# Mutating a minibinder against a Kitasatospora DUF7373 protein

The target is a DUF7373 domain-containing protein from Kitasatospora, possibly just one domain of it: MHRLLAGPVGAQHPASGVLDLDGAVNAVLGKGTPAAEAELRDQLSQQGFVVGAGLSWTAADGSRSSTLLMRFSAETGAGNTADRLAGDLRNAHPDTVFTDPGDLSTGAVSGTPDEHGNACVVLVAPHGDAVVLVSYFAPTPDKAAAVSLLHRQLQGLPTPGLPW

The starting binder has 70 residues: QEIEIIAAAGKGLSEAEKRSLARLFKHQIEGVAGPDDPELVREAERKALEAVAEDPELERLLREALGLPR

Predicted starting complex, target first:
């Protein structure tokens, strides 16, 4: 199971937080197995993970949105991490995986509906020395909403190579 | 519930690194909050400040990045 940061189920509260390495692993995997958590932790550390920030909220219609930003020491580490996570999506959800060369994203419909009947669309994209993950939960998979969320997040970030 | 917000102070980070983290929060909030939901912006700002409340330097830098008073 994978999830970005999220507020309480059913609440319309945004959640925000600073993520260290363990927090980023939990934000990406949710309730991952200890082996999967250790593997991702090692990969993030090897690629120069510095810090993450997560934001999630529930809208009035019950849909849930999450973004996760992870900053790395260099663009190479961010790119390798985005490629690893895109590969994970492709391996886990081969029937629903999609790509967009315009924003370098890979996305998928993630598994069976959650305990509230919501499907999830997840997207990952590199952006300079950062990786952006977004998730959108709704009663049916809503790729357009997830893509719109990713694009809004990307538009809020500095142009690659400029200071934060 | 299996959903958590994990907040870590910027312990061990320089002032420049903390300023970069404060800007990360600002960009995250601006990227996802549109003119469509100003209550989302206020709540996200409040939650971000709560997440860094035990680090006064980071809180100051975050307020500065967000354009919030002291």
């Amino acid at each position: 199971m994978h999830r970005l940061l999220a507020g309480p189920v059913g609440a319309q509260h945004p959640a925000s937080g600073v993520l260290d390495l363990d927090g980023a692993v939990n934000a990406v995997l949710g309730k991952g197995t200890p082996a999967a958590e250790a593997e991702l932790r090692d990969q993030l550390s090897q690629q120069g993970f510095v810090v993450g920030a997560g934001l999630s909220w529930t809208a009035a219609d019950g849909s849930r949105s999450s973004t996760l930003l992870m900053r790395f020491s260099a663009e190479t580490g961010a790119g390798n991490t985005a490629d690893r996570l895109a590969g994970d999506l492709r391996n886990a959800h081969p029937d629903t995986v999609f790509t967009d060369p315009g924003d370098l994203s890979t996305g998928a419909v993630s598994g069976t509906p959650d305990e509230h009947g919501n499907a999830c669309v997840v997207l990952v994209a590199p952006h300079g020395d950062a990786v952006v993950l977004v998730s959108y939960f709704a009663p049916t998979p809503d790729k357009a909403a997830a893509v719109s969320l990713l694009h809004r997040q990307l538009q809020g970030l500095p142009t690659p190579g400029l200071p934060w | 519930q299996e959903i958590e917000i994990i907040a870590a102070a910027g312990k061990g980070l320089s002032e420049a690194e903390k300023r970069s983290l404060a800007r990360l929060f600002k960009h995250q909030i601006e990227g996802v909050a549109g003119p469509d939901d100003p209550e989302l912006v206020r709540e996200a700002e409040r939650k971000a400040l709560e997440a860094v409340a035990e680090d006064p330097e980071l809180e100051r830098l975050l307020r500065e990045a967000l354009g919030l008073p002291r």

The site combines strands, loops and helices. Initially, the binder's strand touches target S16 and V18, while its first helix lies across target V51, A53, L55, W57 and L69 and reaches W164. All structures and outcomes here are computed, not measured. Each mutant is built from and compared with the template, the best design so far.

## 1. I6->Y and H27->Y

Together, I6->Y and H27->Y are favored by the calculation and form the new template. The binder shifts, and strand position 6, previously just grazing the target, packs against target A27, G54 and L68 and makes a backbone hydrogen bond with G54. In the first helix, Y27 keeps histidine's contact with target P158, adds W164, and swaps a hydrogen bond to G156 for one to Q153. Either mutation could be responsible.

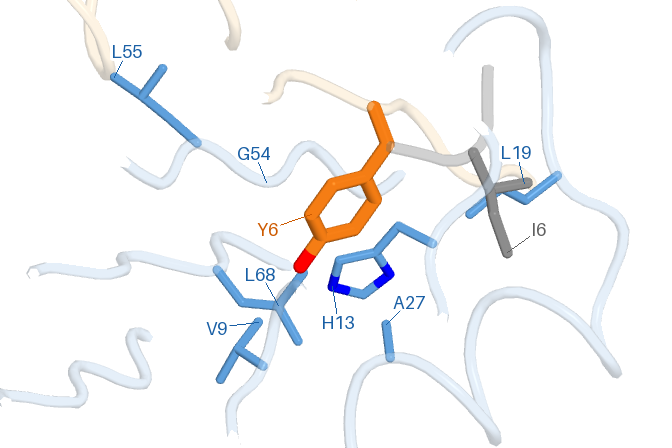
I6->Y near target A27, G54 and L68, with the old side chain gray, the new one orange and target residues blue. Only one of the repeated predictions is pictured each time, with dashes for its possible hydrogen bonds; the description keeps to bonds found in a majority of the models.

## 2. A7->N

The calculation disfavors A7->N. Alanine's backbone bonds to target L19, whereas asparagine finds no lasting contact. The binder moves, and its E2 and E4 lose their backbone bonds to target T58 and S56. A polar side chain here may unsettle the strand.

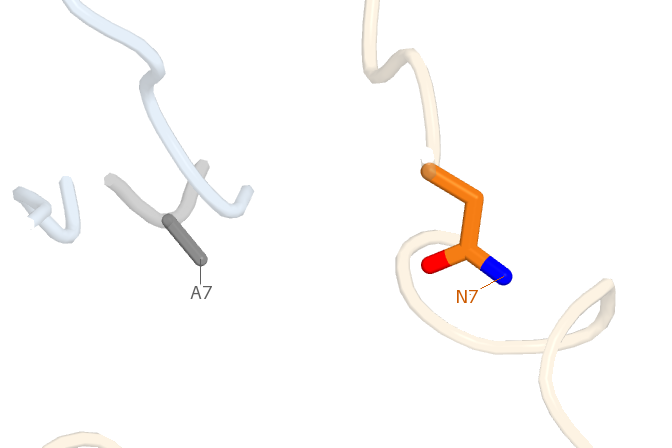
A7->N, with no target residue near enough to draw.

## 3. L58->I

L58->I makes little difference, so the template stands. This third-helix leucine only brushes target V18, and isoleucine has no persistent contact, so little seems to be at stake.

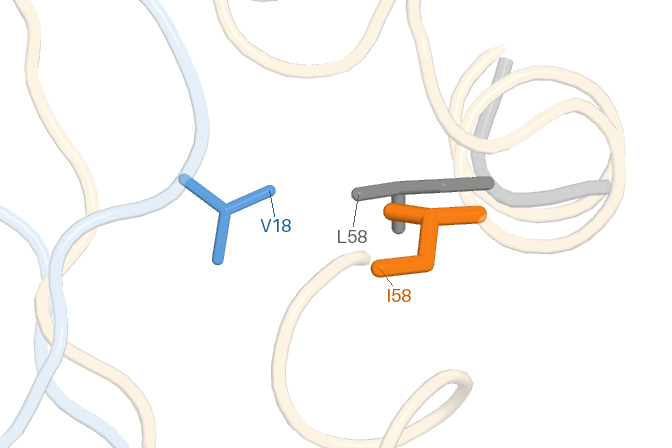
L58->I beside target V18.

## 4. Y6->R

Y6->R is disfavored. Tyrosine's packing and its backbone bond to target G54 disappear, leaving arginine grazing target D20 in a shifted pose. A charge probably suits the nonpolar surface around target A27 and L68 poorly.

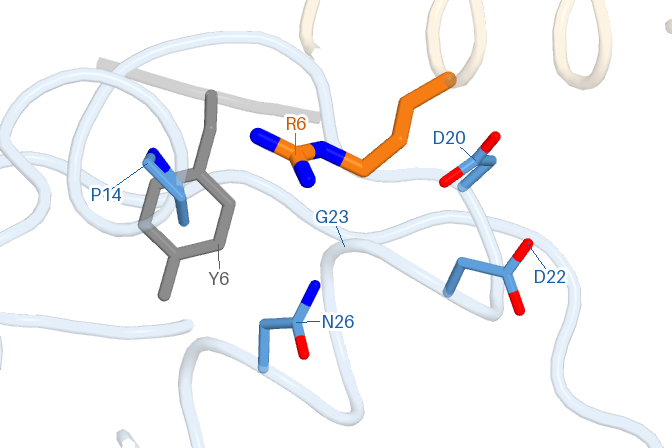
Y6->R near target D20, G23 and N26.

## 5. Y6->L and E50->L

The pair Y6->L and E50->L is disfavored by the calculation. The binder repositions, with L6 resting on target V18 and no longer bonded to G54. Position 50, in the second helix, has no stable contact before or after. The lost bond may matter, but this mutant cannot separate the two mutations.

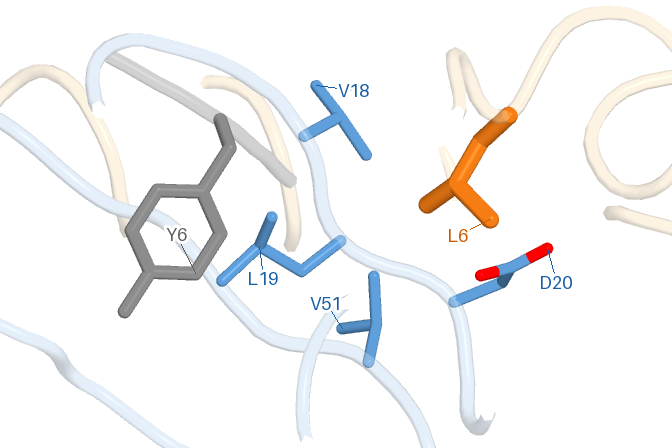
Y6->L near target V18, L19 and V51.

## 6. Y6->R and A51->G

Combining Y6->R with A51->G is disfavored. R6 only skims target S16 to V18, and second-helix position 51 loses its backbone bond to target G17. The binder shifts, also breaking its backbone bonds to target S56 and T58. Arginine alone was already disfavored, so glycine's share is unclear.

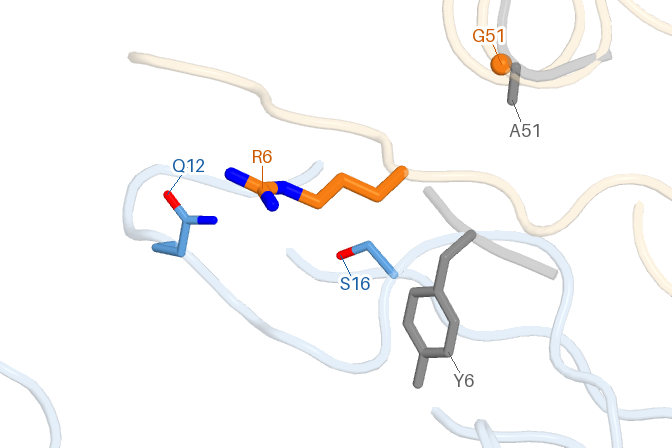
Y6->R and A51->G, with target Q12 and S16.

## 7. E4->P

E4->P is disfavored, and its predicted pose is too uncertain to interpret. In the template, E4 pairs through its backbone with target S56. Proline lacks an amide hydrogen and fits strands poorly, so it plausibly disrupts this pairing.

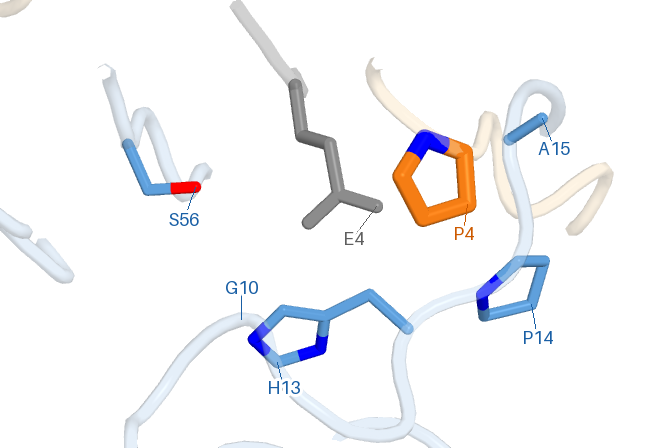
E4->P laid onto the template's pose, near target P14, A15 and S56.

## 8. A7->F

The calculation favors A7->F, which joins the template. Where alanine offered a backbone bond to target L19, phenylalanine packs against target G17 and V18. Covering this nonpolar patch with a ring likely explains the gain.

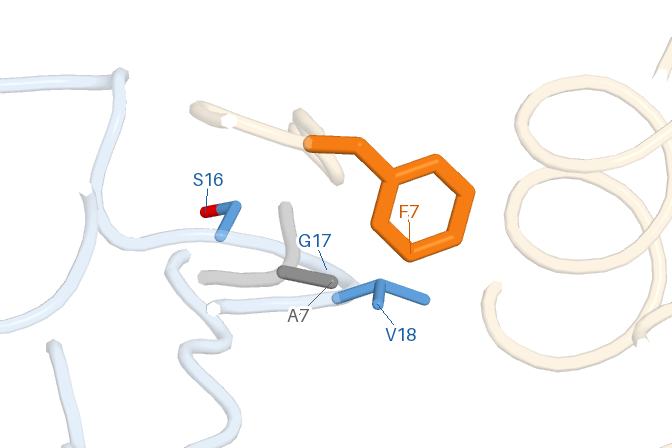
A7->F beside target S16, G17 and V18.

## 9. K47->R

K47->R is strongly favored and is carried forward. Neither side chain at this second-helix position holds a target contact. Elsewhere, binder Y6 gains packing on target P8, F7 on A53, and L13 on V18, while binder Q28 and V32 lose target G54 and T67, respectively. The effect may be indirect, and the contacts do not explain its size.

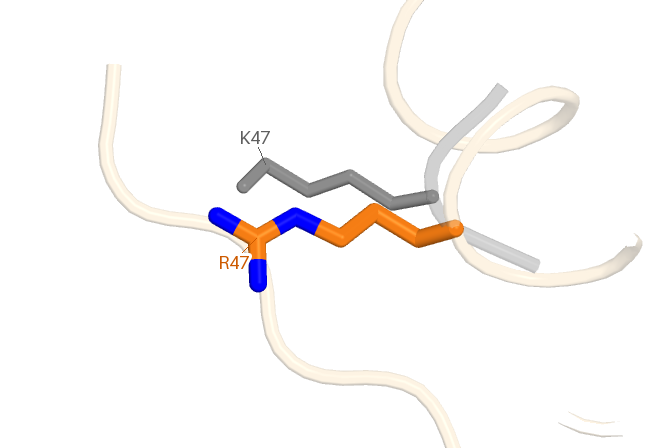
K47->R, with no target residue close enough to show.

## 10. I3->V

I3->V is favored, and the template takes it up. Both side chains lie at the fringe of target L55, S56 and W57. Valine suits strands well, but the contacts reveal no reason for the gain.

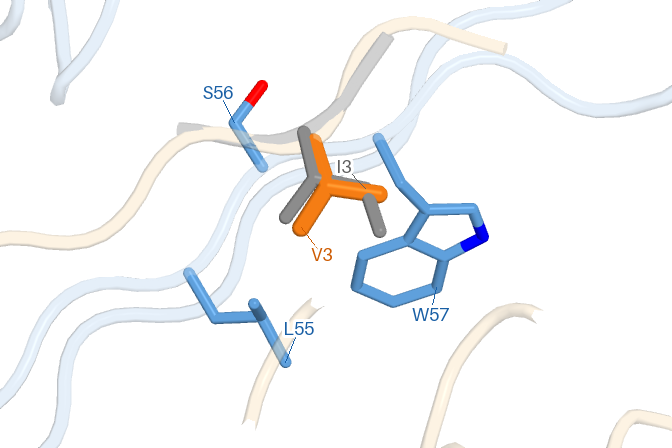
I3->V alongside target L55, S56 and W57.

## 11. L13->F

The calculation strongly disfavors L13->F. This loop leucine packs on target V18, and phenylalanine reaches V51 as well. However, binder A8 loses its packing on target A24, and binder A51 its backbone bond to target G17. The ring may be too bulky, gaining contact at the expense of the surrounding fit.

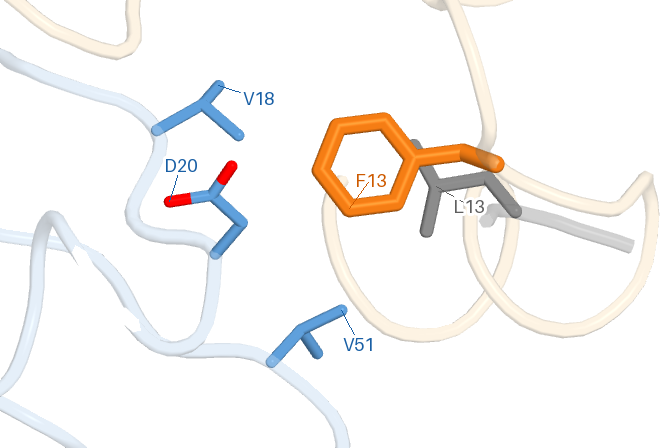
L13->F near target V18, D20 and V51.

## 12. Y6->P and L58->M

Y6->P with L58->M is strongly disfavored. Proline gives up tyrosine's broad packing and the bond to target G54, retaining just a glancing contact with V18. The binder shifts, and its F7 loses a backbone bond to target L19. M58 lacks even leucine's light contact. Proline in the strand is the likelier cause, though it is not tested alone.

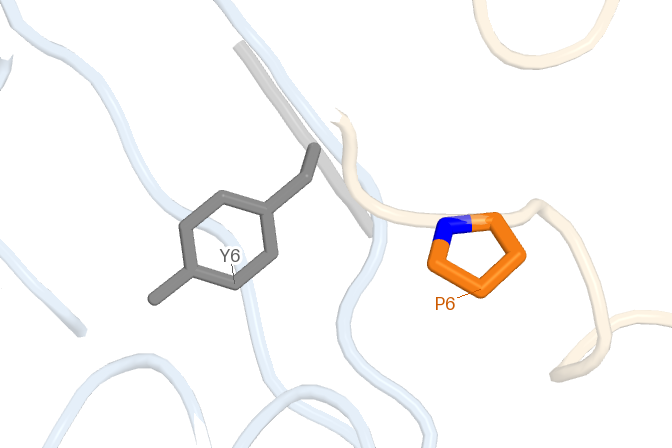
Y6->P, with no target residue within drawing range.

## 13. Y6->I

Restoring isoleucine with Y6->I is about neutral, and tyrosine stays. I6 packs only on target L19, losing G7, P8, A27, G54 and L68, but keeps the backbone bond to G54. In this template, that pairing appears more important than the ring.

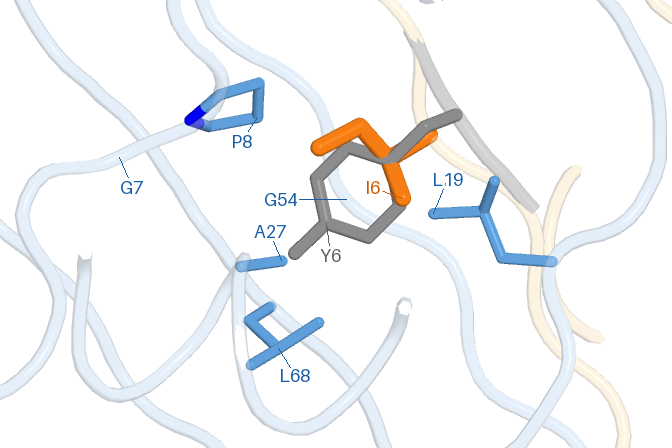
Y6->I among target P8, L19, A27, G54 and L68.

## 14. Y6->F

The calculation is indifferent to Y6->F, so the template is unchanged. Phenylalanine keeps the bond to target G54 and most of the packing, trading target G7 and P8 for V9. Tyrosine's hydroxyl seems dispensable.

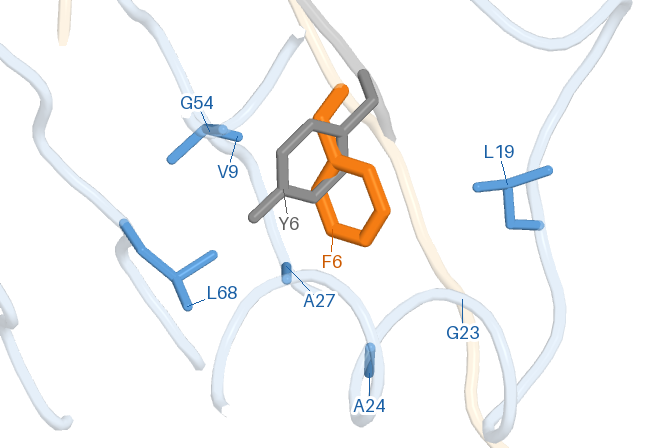
Y6->F among target V9, L19, A27, G54 and L68.

## 15. F7->E

F7->E is strongly disfavored by the calculation. Packing on target V18 and A53 vanishes, along with the backbone bond to L19. As the binder shifts, its E4 and Y6 also unpair from target S56 and G54. Like asparagine, glutamate is probably too polar for this patch.

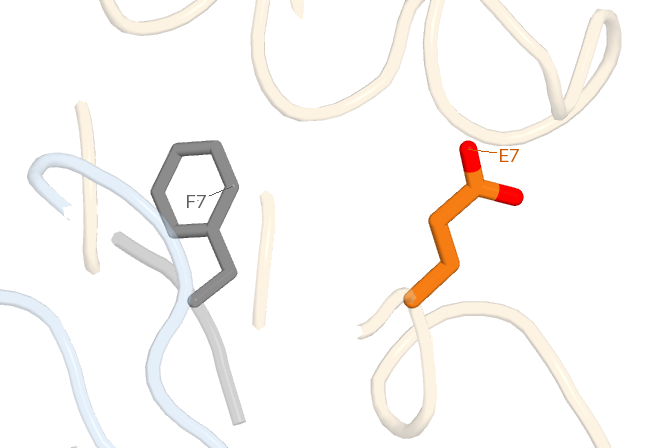
F7->E, with no target residue near enough to appear.

## 16. Y6->L

On its own, Y6->L is roughly neutral and is not kept. Leucine packs only on target L19 but preserves the bond to G54. The disfavored mutant 5 lost that bond, but it also carried E50->L and came from an earlier template, either of which could account for the difference.

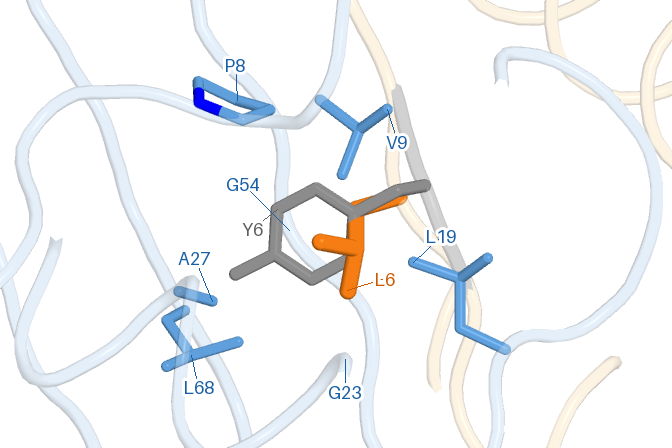
Y6->L near target L19, A27, G54 and L68.

## 17. A9->Y

A9->Y is neither favored nor disfavored, and alanine remains. At this end of the strand, tyrosine keeps the backbone bond to target L19, adds one to target L21, and packs on V18, L19 and D20. Binder Y6, A8 and L13 each lose some packing, perhaps cancelling the gain.

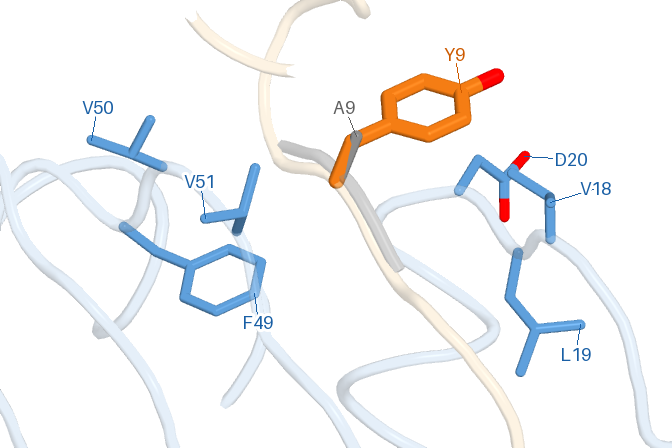
A9->Y near target V18, L19, D20 and V51.

## 18. A9->Q

With A9->Q, the result is again essentially unchanged, and the template stands. Glutamine makes the same backbone bonds as tyrosine and packs on target V18, while binder L13 loses V18 and A8 loses target L19. Larger side chains here seem merely to redistribute contacts.

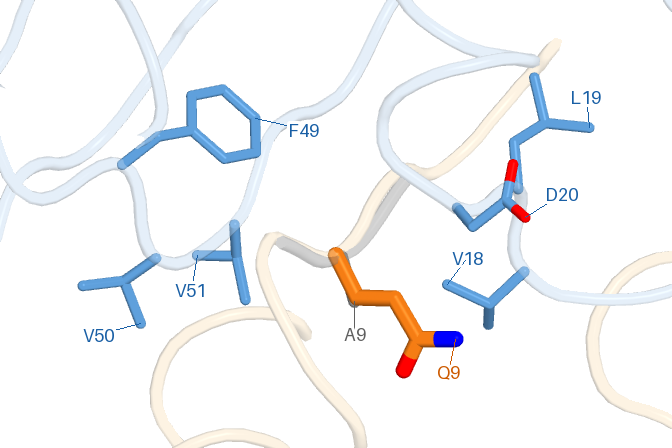
A9->Q near target V18, L19, D20 and V51.

## What the predictions favor

The best design is mutant 10, carrying I3->V, I6->Y, A7->F, H27->Y and K47->R. It is strongly favored over the start, with a confidently predicted interface.

Its sequence is: QEVEIYFAAGKGLSEAEKRSLARLFKYQIEGVAGPDDPELVREAERRALEAVAEDPELERLLREALGLPR

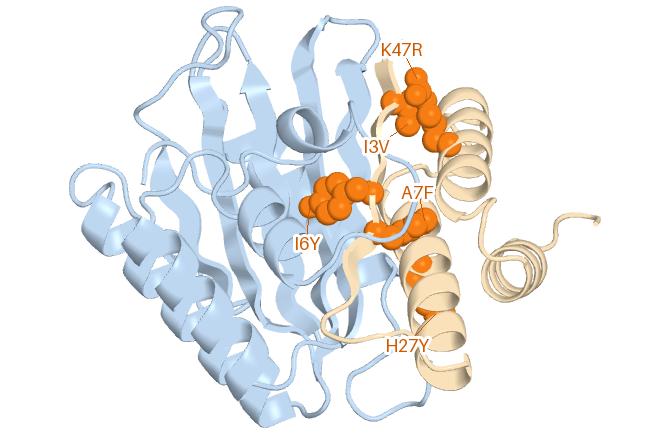
The final complex, with the target pale blue, the binder pale orange and side chains that differ from the start as orange spheres.

The predictions favor a binder strand held by backbone hydrogen bonds: binder positions 2, 4, 6, 8 and 10 pair with target T58, S56, G54, G52 and V50, and positions 7 and 9 with target L19. Position 6 accepts aromatic or aliphatic side chains provided the G54 bond survives. Position 7 does best with phenylalanine against target V18 and A53, while position 9 is tolerant. Leucine is preferred at 13, valine at 3 and arginine at 47, the last two for unclear reasons.

The first helix supplies the other main surface. Binder L21, L24, I29 and V32 cover a nonpolar stretch including target V51, A53, L55, W57 and L69. Binder Y27 rests on target P158 and W164, and binder Q28 hydrogen-bonds to target A53 and T67. None of these helix positions is tested in isolation.

The calculation advises against proline in the paired strand, arginine at 6, polar or charged side chains at 7, and a bulky ring at 13. Extra contacts alone are a poor guide, since the plainly or strongly disfavored mutants with interpretable poses all lose a backbone bond to the target.